# Varying a helical minibinder against a DjlA-like domain

The target is a co-chaperone DjlA N-terminal domain-containing protein from a Marinimicrobia bacterium: MNNKTDSNQTQLAAACILLSVADADEILEDQELITIGEILQEFFSIDESSVKSLMQHAQEEWKNSTGLFQFGTQLNQYFSHDDKLDFISCVFEVAYADGKLHYLEHHAVKKIANILHLEKNELISAKAEIENYLD

The starting design is an 80-residue minibinder: SRELEELKRKIEKATANFKEGVKRARAARTVEGAGEGFDLMRRSIDQVERAADQMPPADEKHYKGLAFRMKRVLRKLEAQ

The target site is mostly helical and rich in acidic residues, including Glu38, Glu42, Asp83, Asp86, Glu93 and Glu129, with Ile130, Tyr133 and Leu134 alongside. The starting binder meets it with helix 3. Binder Lys61, Arg69, Arg72 and Arg75 form salt bridges, while binder Phe68 rests against target Glu42, Phe43, Asp86 and Cys90.

Each design is compared with the incumbent, the best design so far, and every mutation is in the binder. All structures and binding effects are computed estimates that await experimental confirmation.

## The arginines of helix 3, with positions 19 and 62

Design 1. Would the binder bind better or worse after Arg69Tyr?

Prediction: Worse. Binder Arg69 forms salt bridges with target Asp86 and Glu129 and lies against target Ser89. With tyrosine there, the binder cannot be placed reliably. A neutral ring cannot replace those charge pairs, which probably explains the loss.

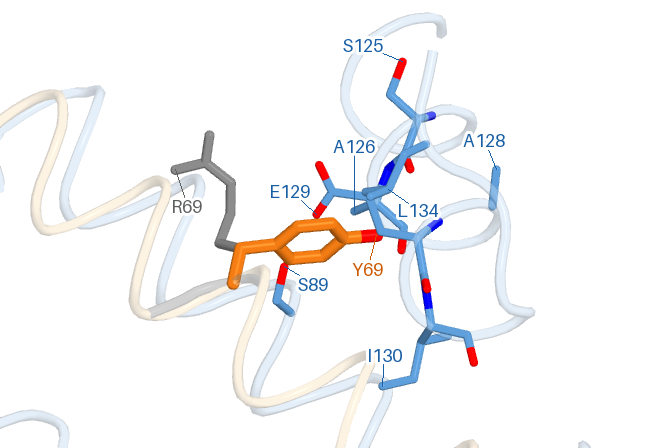
Arg69Tyr laid onto the incumbent's pose, with the old side chain gray, the new one orange, and target residues including Ser89, Glu129 and Ile130 blue. Dashes in these pictures mark polar contacts in a single prediction; some don't hold up in repeat predictions, and the text doesn't count them.

Design 2. How does Lys19Leu change affinity for the target?

Prediction: It probably lowers it. Binder Lys19, on helix 1, has no consistent target contact, yet the leucine variant finds no convincing binding position. The contacts do not explain why.

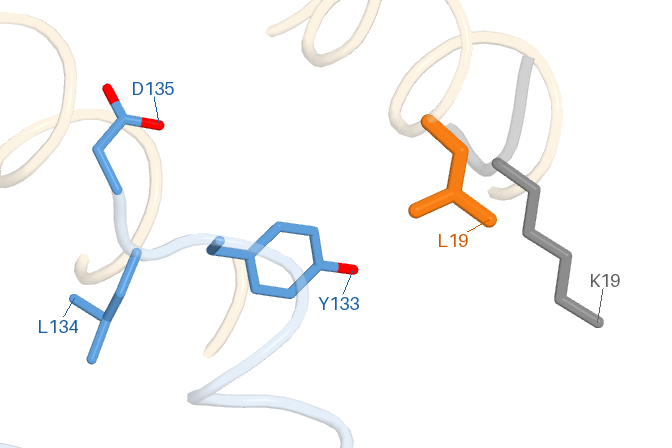
Lys19Leu, shown with target Tyr133, Leu134 and Asp135.

Design 3. Does Lys19Tyr + Arg72Tyr render the binder less effective at binding the target?

Prediction: Yes, less effective. Binder Arg72 pairs with target Glu42 and Glu93 in the incumbent, whereas the variant's placement is uncertain. Losing those salt bridges is a plausible cause, but position 19 changes too, so neither mutation can be blamed alone.

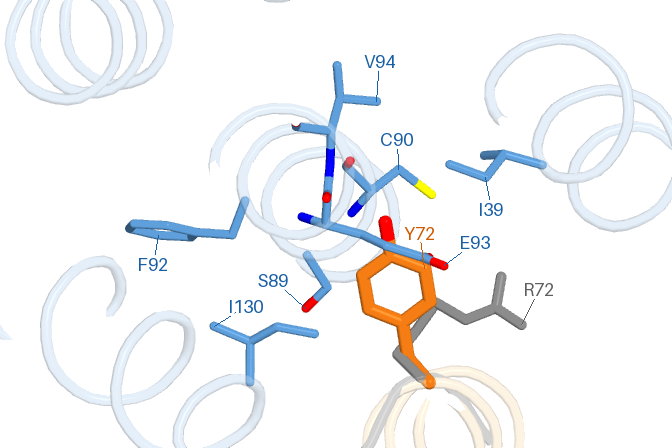
Arg72Tyr laid onto the incumbent's pose, with target residues including Ile39, Cys90 and Glu93.

Design 4. Does the His62Tyr + Arg75Gly variant still hold onto the target as well as before?

Prediction: No, it holds on less well. Binder His62 only grazes target Asp82, but binder Arg75 forms salt bridges with target Glu38 and Glu93. Glycine removes that side chain and tends to destabilize helices. This may be why no dependable complex emerges, although the tyrosine could contribute.

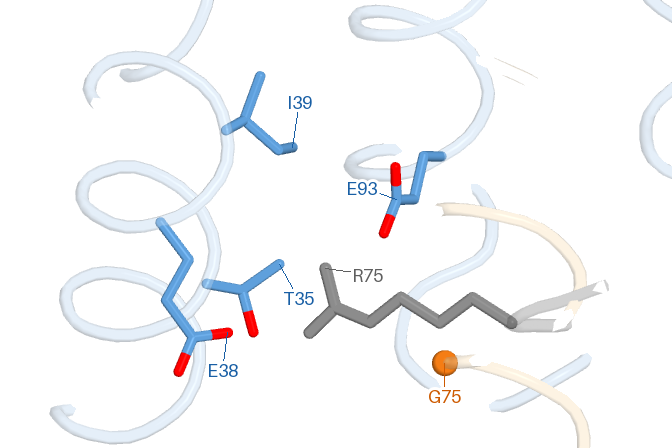
Arg75Gly, shown with target Thr35, Glu38, Ile39 and Glu93.

Design 5. What's the verdict on Arg69Asn + Arg72Val?

Prediction: Unfavorable, with weaker binding. Together these arginines engage target Glu42, Asp86, Glu93 and Glu129. Their short, neutral replacements presumably lack the reach and charge for this surface, and the model settles on no clear arrangement. The starting design remains the incumbent.

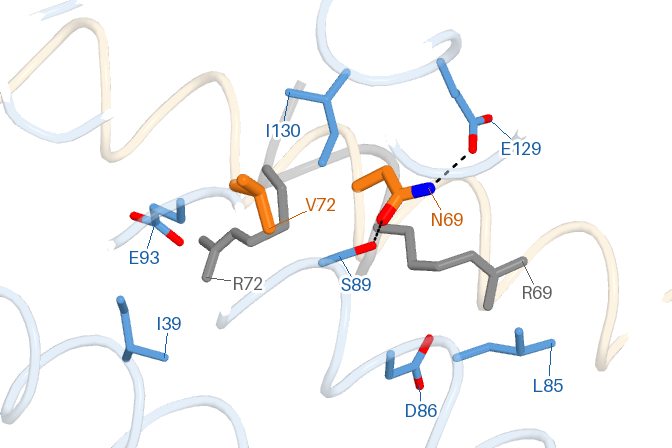
Arg69Asn + Arg72Val, with target residues including Asp86, Glu93 and Glu129.

## Around target Tyr133 and Asp83

Design 6. Would the binder bind better or worse after Met70Gln?

Prediction: Far better. Neither methionine nor glutamine at this helix 3 position holds a consistent target contact here, so direct interactions do not account for the gain. The more polar side chain might alter how the binder's helices sit. This design becomes the incumbent.

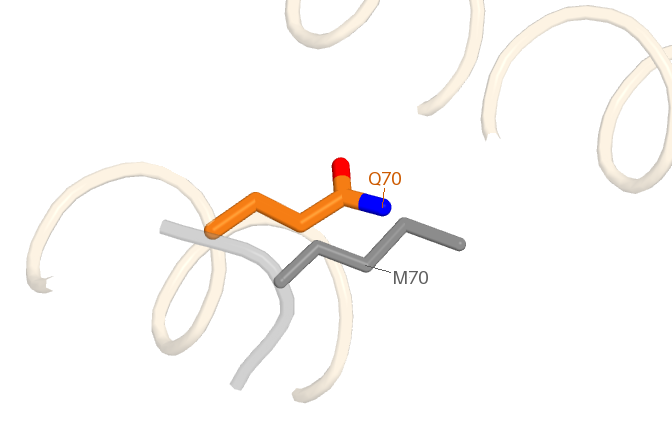
Met70Gln, with no target residue close enough to be drawn.

Design 7. How does Lys61Tyr change affinity for the target?

Prediction: It probably leaves it about unchanged. Binder Lys61 forms a salt bridge with target Asp83. Tyrosine hydrogen-bonds to the same residue and leans against both it and target Asp82. These contacts seem to offset the lost charge pair. The incumbent keeps Lys61.

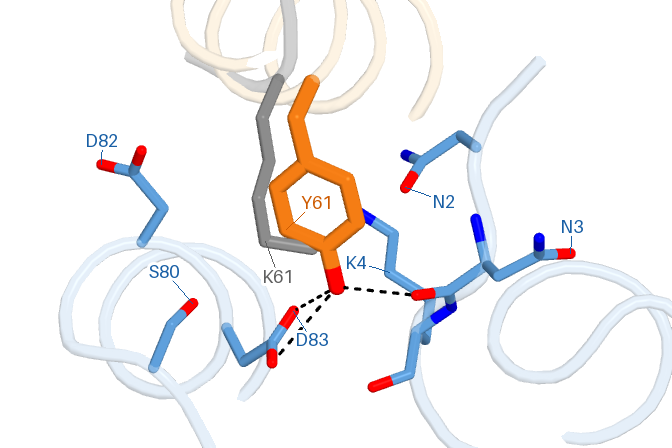
Lys61Tyr, with target residues including Ser80, Asp82 and Asp83.

Design 8. Does Lys19Ile + Val73Ala render the binder less effective at binding the target?

Prediction: No, more effective. Binder Lys19 only brushes target Tyr133 in the incumbent, whereas Ile19 packs against it. On helix 3, Ala73 preserves valine's contact with the same tyrosine. A branched hydrophobic group from one helix and a smaller one from the other may fit the ring better, though their effects cannot be separated. Both mutations carry forward.

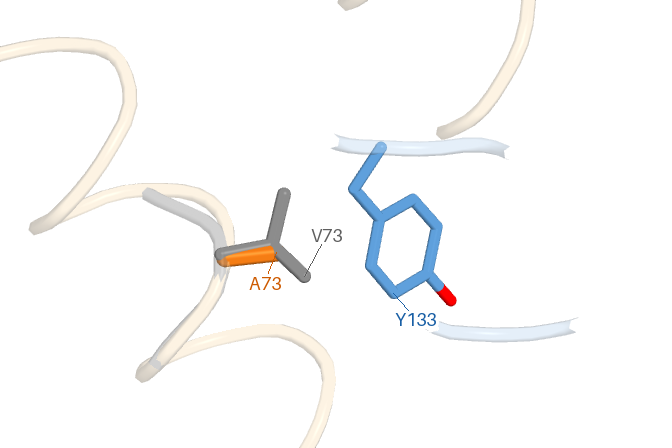
Val73Ala, shown with target Tyr133.

Design 9. Does the Lys61Arg variant still hold onto the target as well as before?

Prediction: Yes, and even better. Arginine retains lysine's salt bridge to target Asp83 and adds another to target Asp86. It also lies against target Asp82 and hydrogen-bonds to its backbone. The longer side chain and broad guanidinium group appear to span this acidic cluster more fully. Arg61 joins the incumbent.

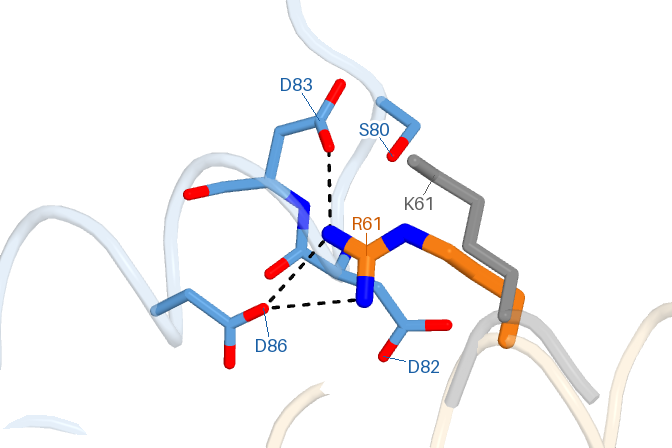
Lys61Arg, shown with target Ser80, Asp82, Asp83 and Asp86.

## Along the length of helix 3

Design 10. What's the verdict on Lys76Val?

Prediction: Unfavorable, with weaker binding. Binder Lys76, near the C terminus, rests against target Leu134. Valine keeps that contact and adds target Glu93 and Tyr96, while binder Arg72 and Arg75 also gain packing. However, binder Arg26 loses its hydrogen bond to the target Leu134 backbone, and binder His62 loses its hydrogen bond and packing with target Asp82. Those losses may outweigh the gains. Lys76 stays.

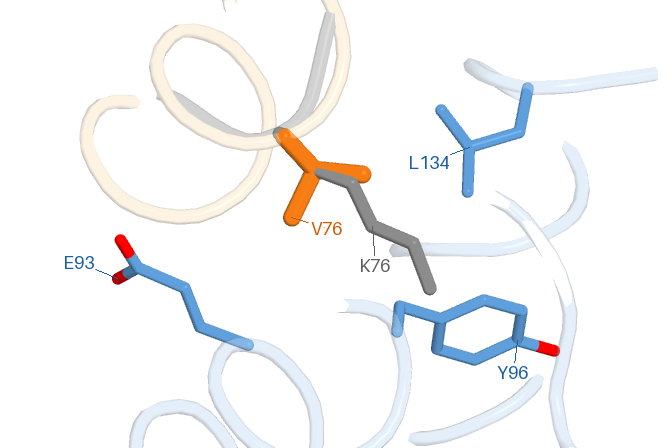
Lys76Val with target Glu93, Tyr96 and Leu134, the earlier binder laid onto the new pose.

Design 11. Would the binder bind better or worse after Leu66Arg + Phe68Gly?

Prediction: Better. Binder position 66 only skims target Glu129 and Tyr133, before and after. Gly68 gives up phenylalanine's broad packing, leaving a faint contact with target Glu42. Elsewhere, binder Ile19 reaches target Asn132, and binder His62 gains a hydrogen bond and packing with target Asp86. Binder Arg61 lets go of target Asp82, and binder Arg26 stops packing against target Asp135.

Removing the ring may let the helix resettle, and added positive charge may suit the acidic site, but neither mutation is tested alone here. Both carry forward.

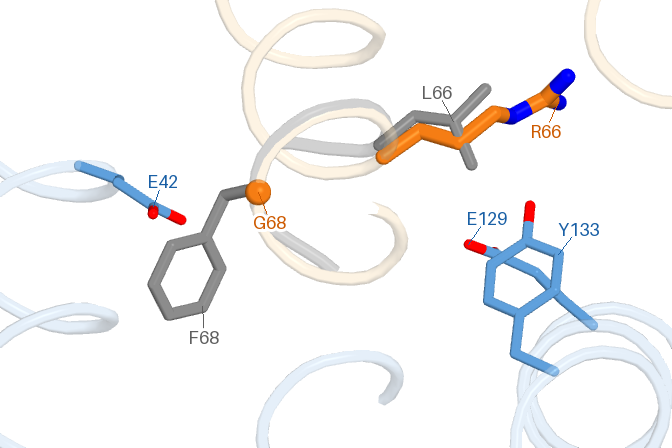
Leu66Arg + Phe68Gly with target Glu42, Glu129 and Tyr133, the earlier binder laid onto the new pose.

Design 12. How does Arg61Asn change affinity for the target?

Prediction: It probably leaves it much the same. Binder Arg61 now retains only its salt bridge to target Asp83. Asparagine makes glancing contacts with target Glu42, Phe43, Ser45 and Asp86, and binder Arg72 loses touch with target Thr35. Arg61 may matter less now that its wider network from design 9 is gone. The incumbent is unchanged.

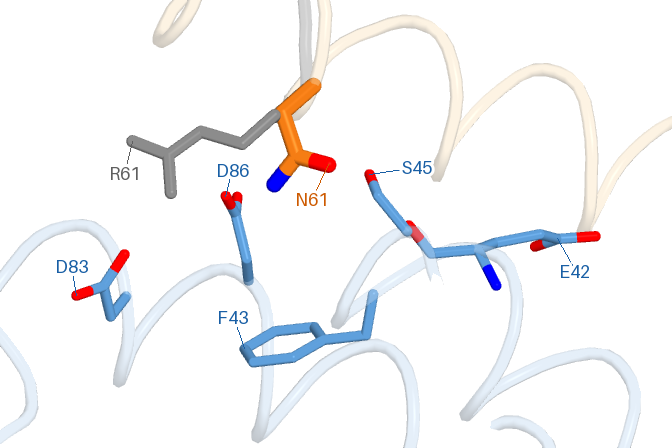
Arg61Asn, shown with target Glu42, Phe43, Ser45, Asp83 and Asp86.

Design 13. Does Arg66Val render the binder less effective at binding the target?

Prediction: No, about equally effective. Both side chains sit at the fringe of target Glu129 and Tyr133. Binder Arg69 and Ala73 lose packing with target Ile130 and Tyr133, respectively, at no evident cost. Charge at position 66 thus seems dispensable, which points indirectly to Gly68 for the gain in design 11. The incumbent keeps Arg66.

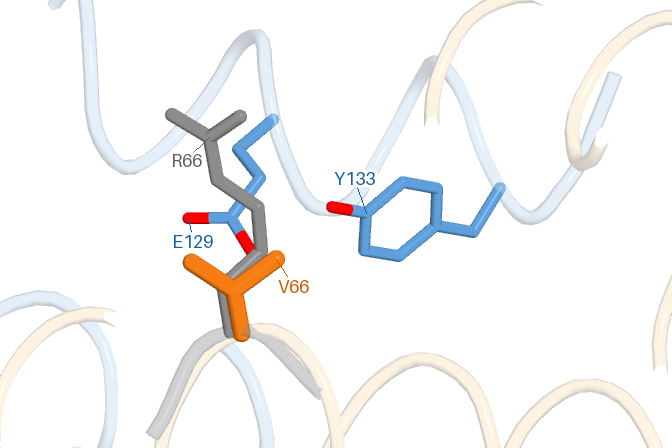
Arg66Val, shown with target Glu129 and Tyr133.

## Facing the target's C-terminal end

Design 14. Does the Gln70Phe variant still hold onto the target as well as before?

Prediction: No, it holds on less well. In this incumbent, binder Gln70 both touches and hydrogen-bonds to target Tyr133. Phenylalanine has no polar group and keeps only the packing. Binder Arg66 gains contacts with target Glu129 and Tyr133, but on helix 1, Phe18, Ile19 and Arg26 lose contacts with target Tyr133, Asn132 and Leu134, respectively. The missing hydrogen bond and looser helix 1 may together explain the result. Gln70 stays.

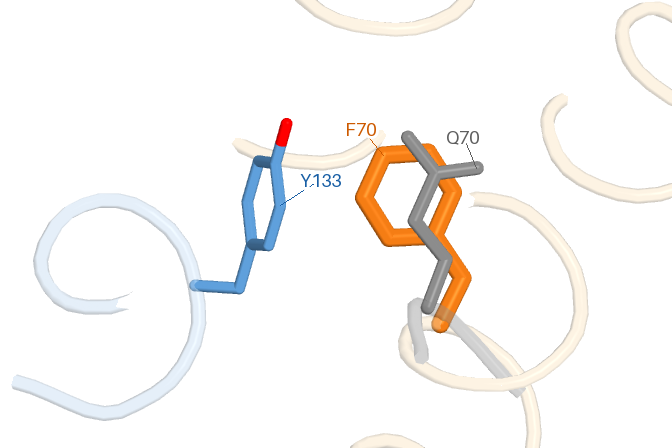
Gln70Phe, shown with target Tyr133.

Design 15. What's the verdict on Lys76Ile?

Prediction: Neutral, with binding essentially unchanged. Binder Lys76 now hydrogen-bonds to the backbone of target Ala97. Isoleucine trades this for packing against target Leu134, which binder Ala73 also reaches, while binder Arg69 parts from target Ile130. The exchange appears even. Valine fares worse in an earlier incumbent, so either side-chain size or the surroundings could explain the difference. Lys76 is retained.

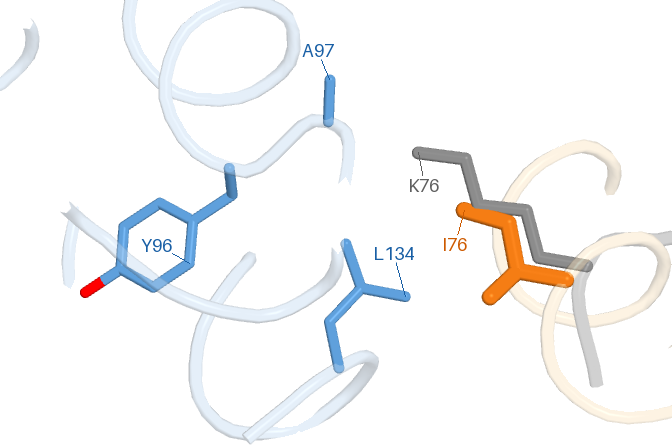
Lys76Ile, shown with target Tyr96, Ala97 and Leu134.

Design 16. Would the binder bind better or worse after Ile19Gln + Gln70Met?

Prediction: Worse. Binder Gln19 still meets target Asn132 but loses target Tyr133, and binder Met70 lies against that tyrosine without glutamine's hydrogen bond. Binder Ala73 also loses the tyrosine, while binder Arg26 and Arg72 lose the target's Asp135 backbone and Thr35, respectively. A poorer fit around the tyrosine is a likely cause, though each mutation's share is unknown. Neither carries forward.

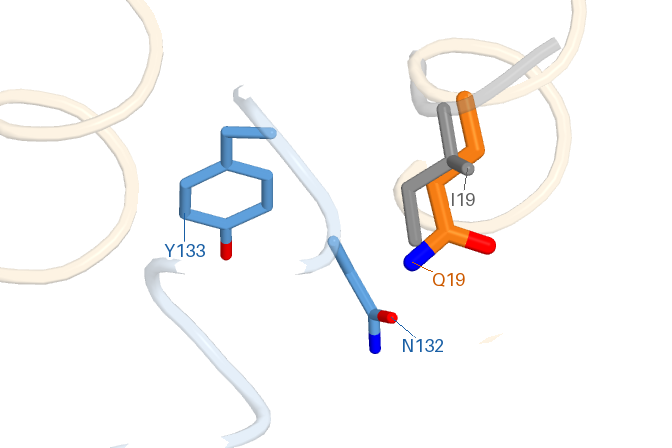
Ile19Gln, shown with target Asn132 and Tyr133.

## The whole interface

The best overall is design 11, predicted to bind far better than the start. It carries Lys19Ile + Lys61Arg + Leu66Arg + Phe68Gly + Met70Gln + Val73Ala.

Its sequence is: SRELEELKRKIEKATANFIEGVKRARAARTVEGAGEGFDLMRRSIDQVERAADQMPPADERHYKGRAGRQKRALRKLEAQ

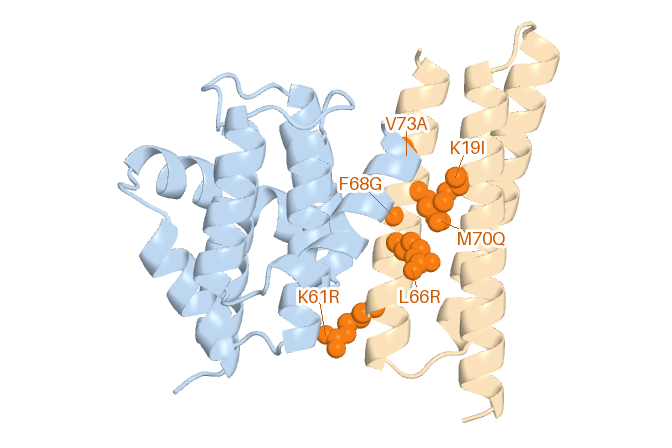
The final complex, with the target pale blue, the binder pale orange, and side chains that differ from the start as orange spheres.

The predictions favor long, positive side chains on helix 3 facing the target's acids. Binder Arg69 pairs with target Glu129, binder Arg72 with target Glu38, Glu42 and Glu93, and binder Arg75 with target Glu38. Farther along, binder Arg61 and His62 meet target Asp83 and Asp86.

They also favor surrounding target Tyr133 with the binder's hydrophobic Phe18 and Ile19, small Ala73 and hydrogen-bonding Gln70, while binder Arg26 holds the target's terminal backbone. Binder position 68 appears to need no bulk, and positions 61 and 66 tolerate some variety, although arginine at 61 improves on lysine.

In the binder, the predictions argue against neutral replacements for Arg69, Arg72 and Arg75 (the latter two tested only in combinations), against methionine or phenylalanine at 70, and against valine at 76. Hydrophobicity alone is a poor guide: leucine at 19 weakens predicted binding in the starting design, and new packing at one position can come with lost hydrogen bonds elsewhere.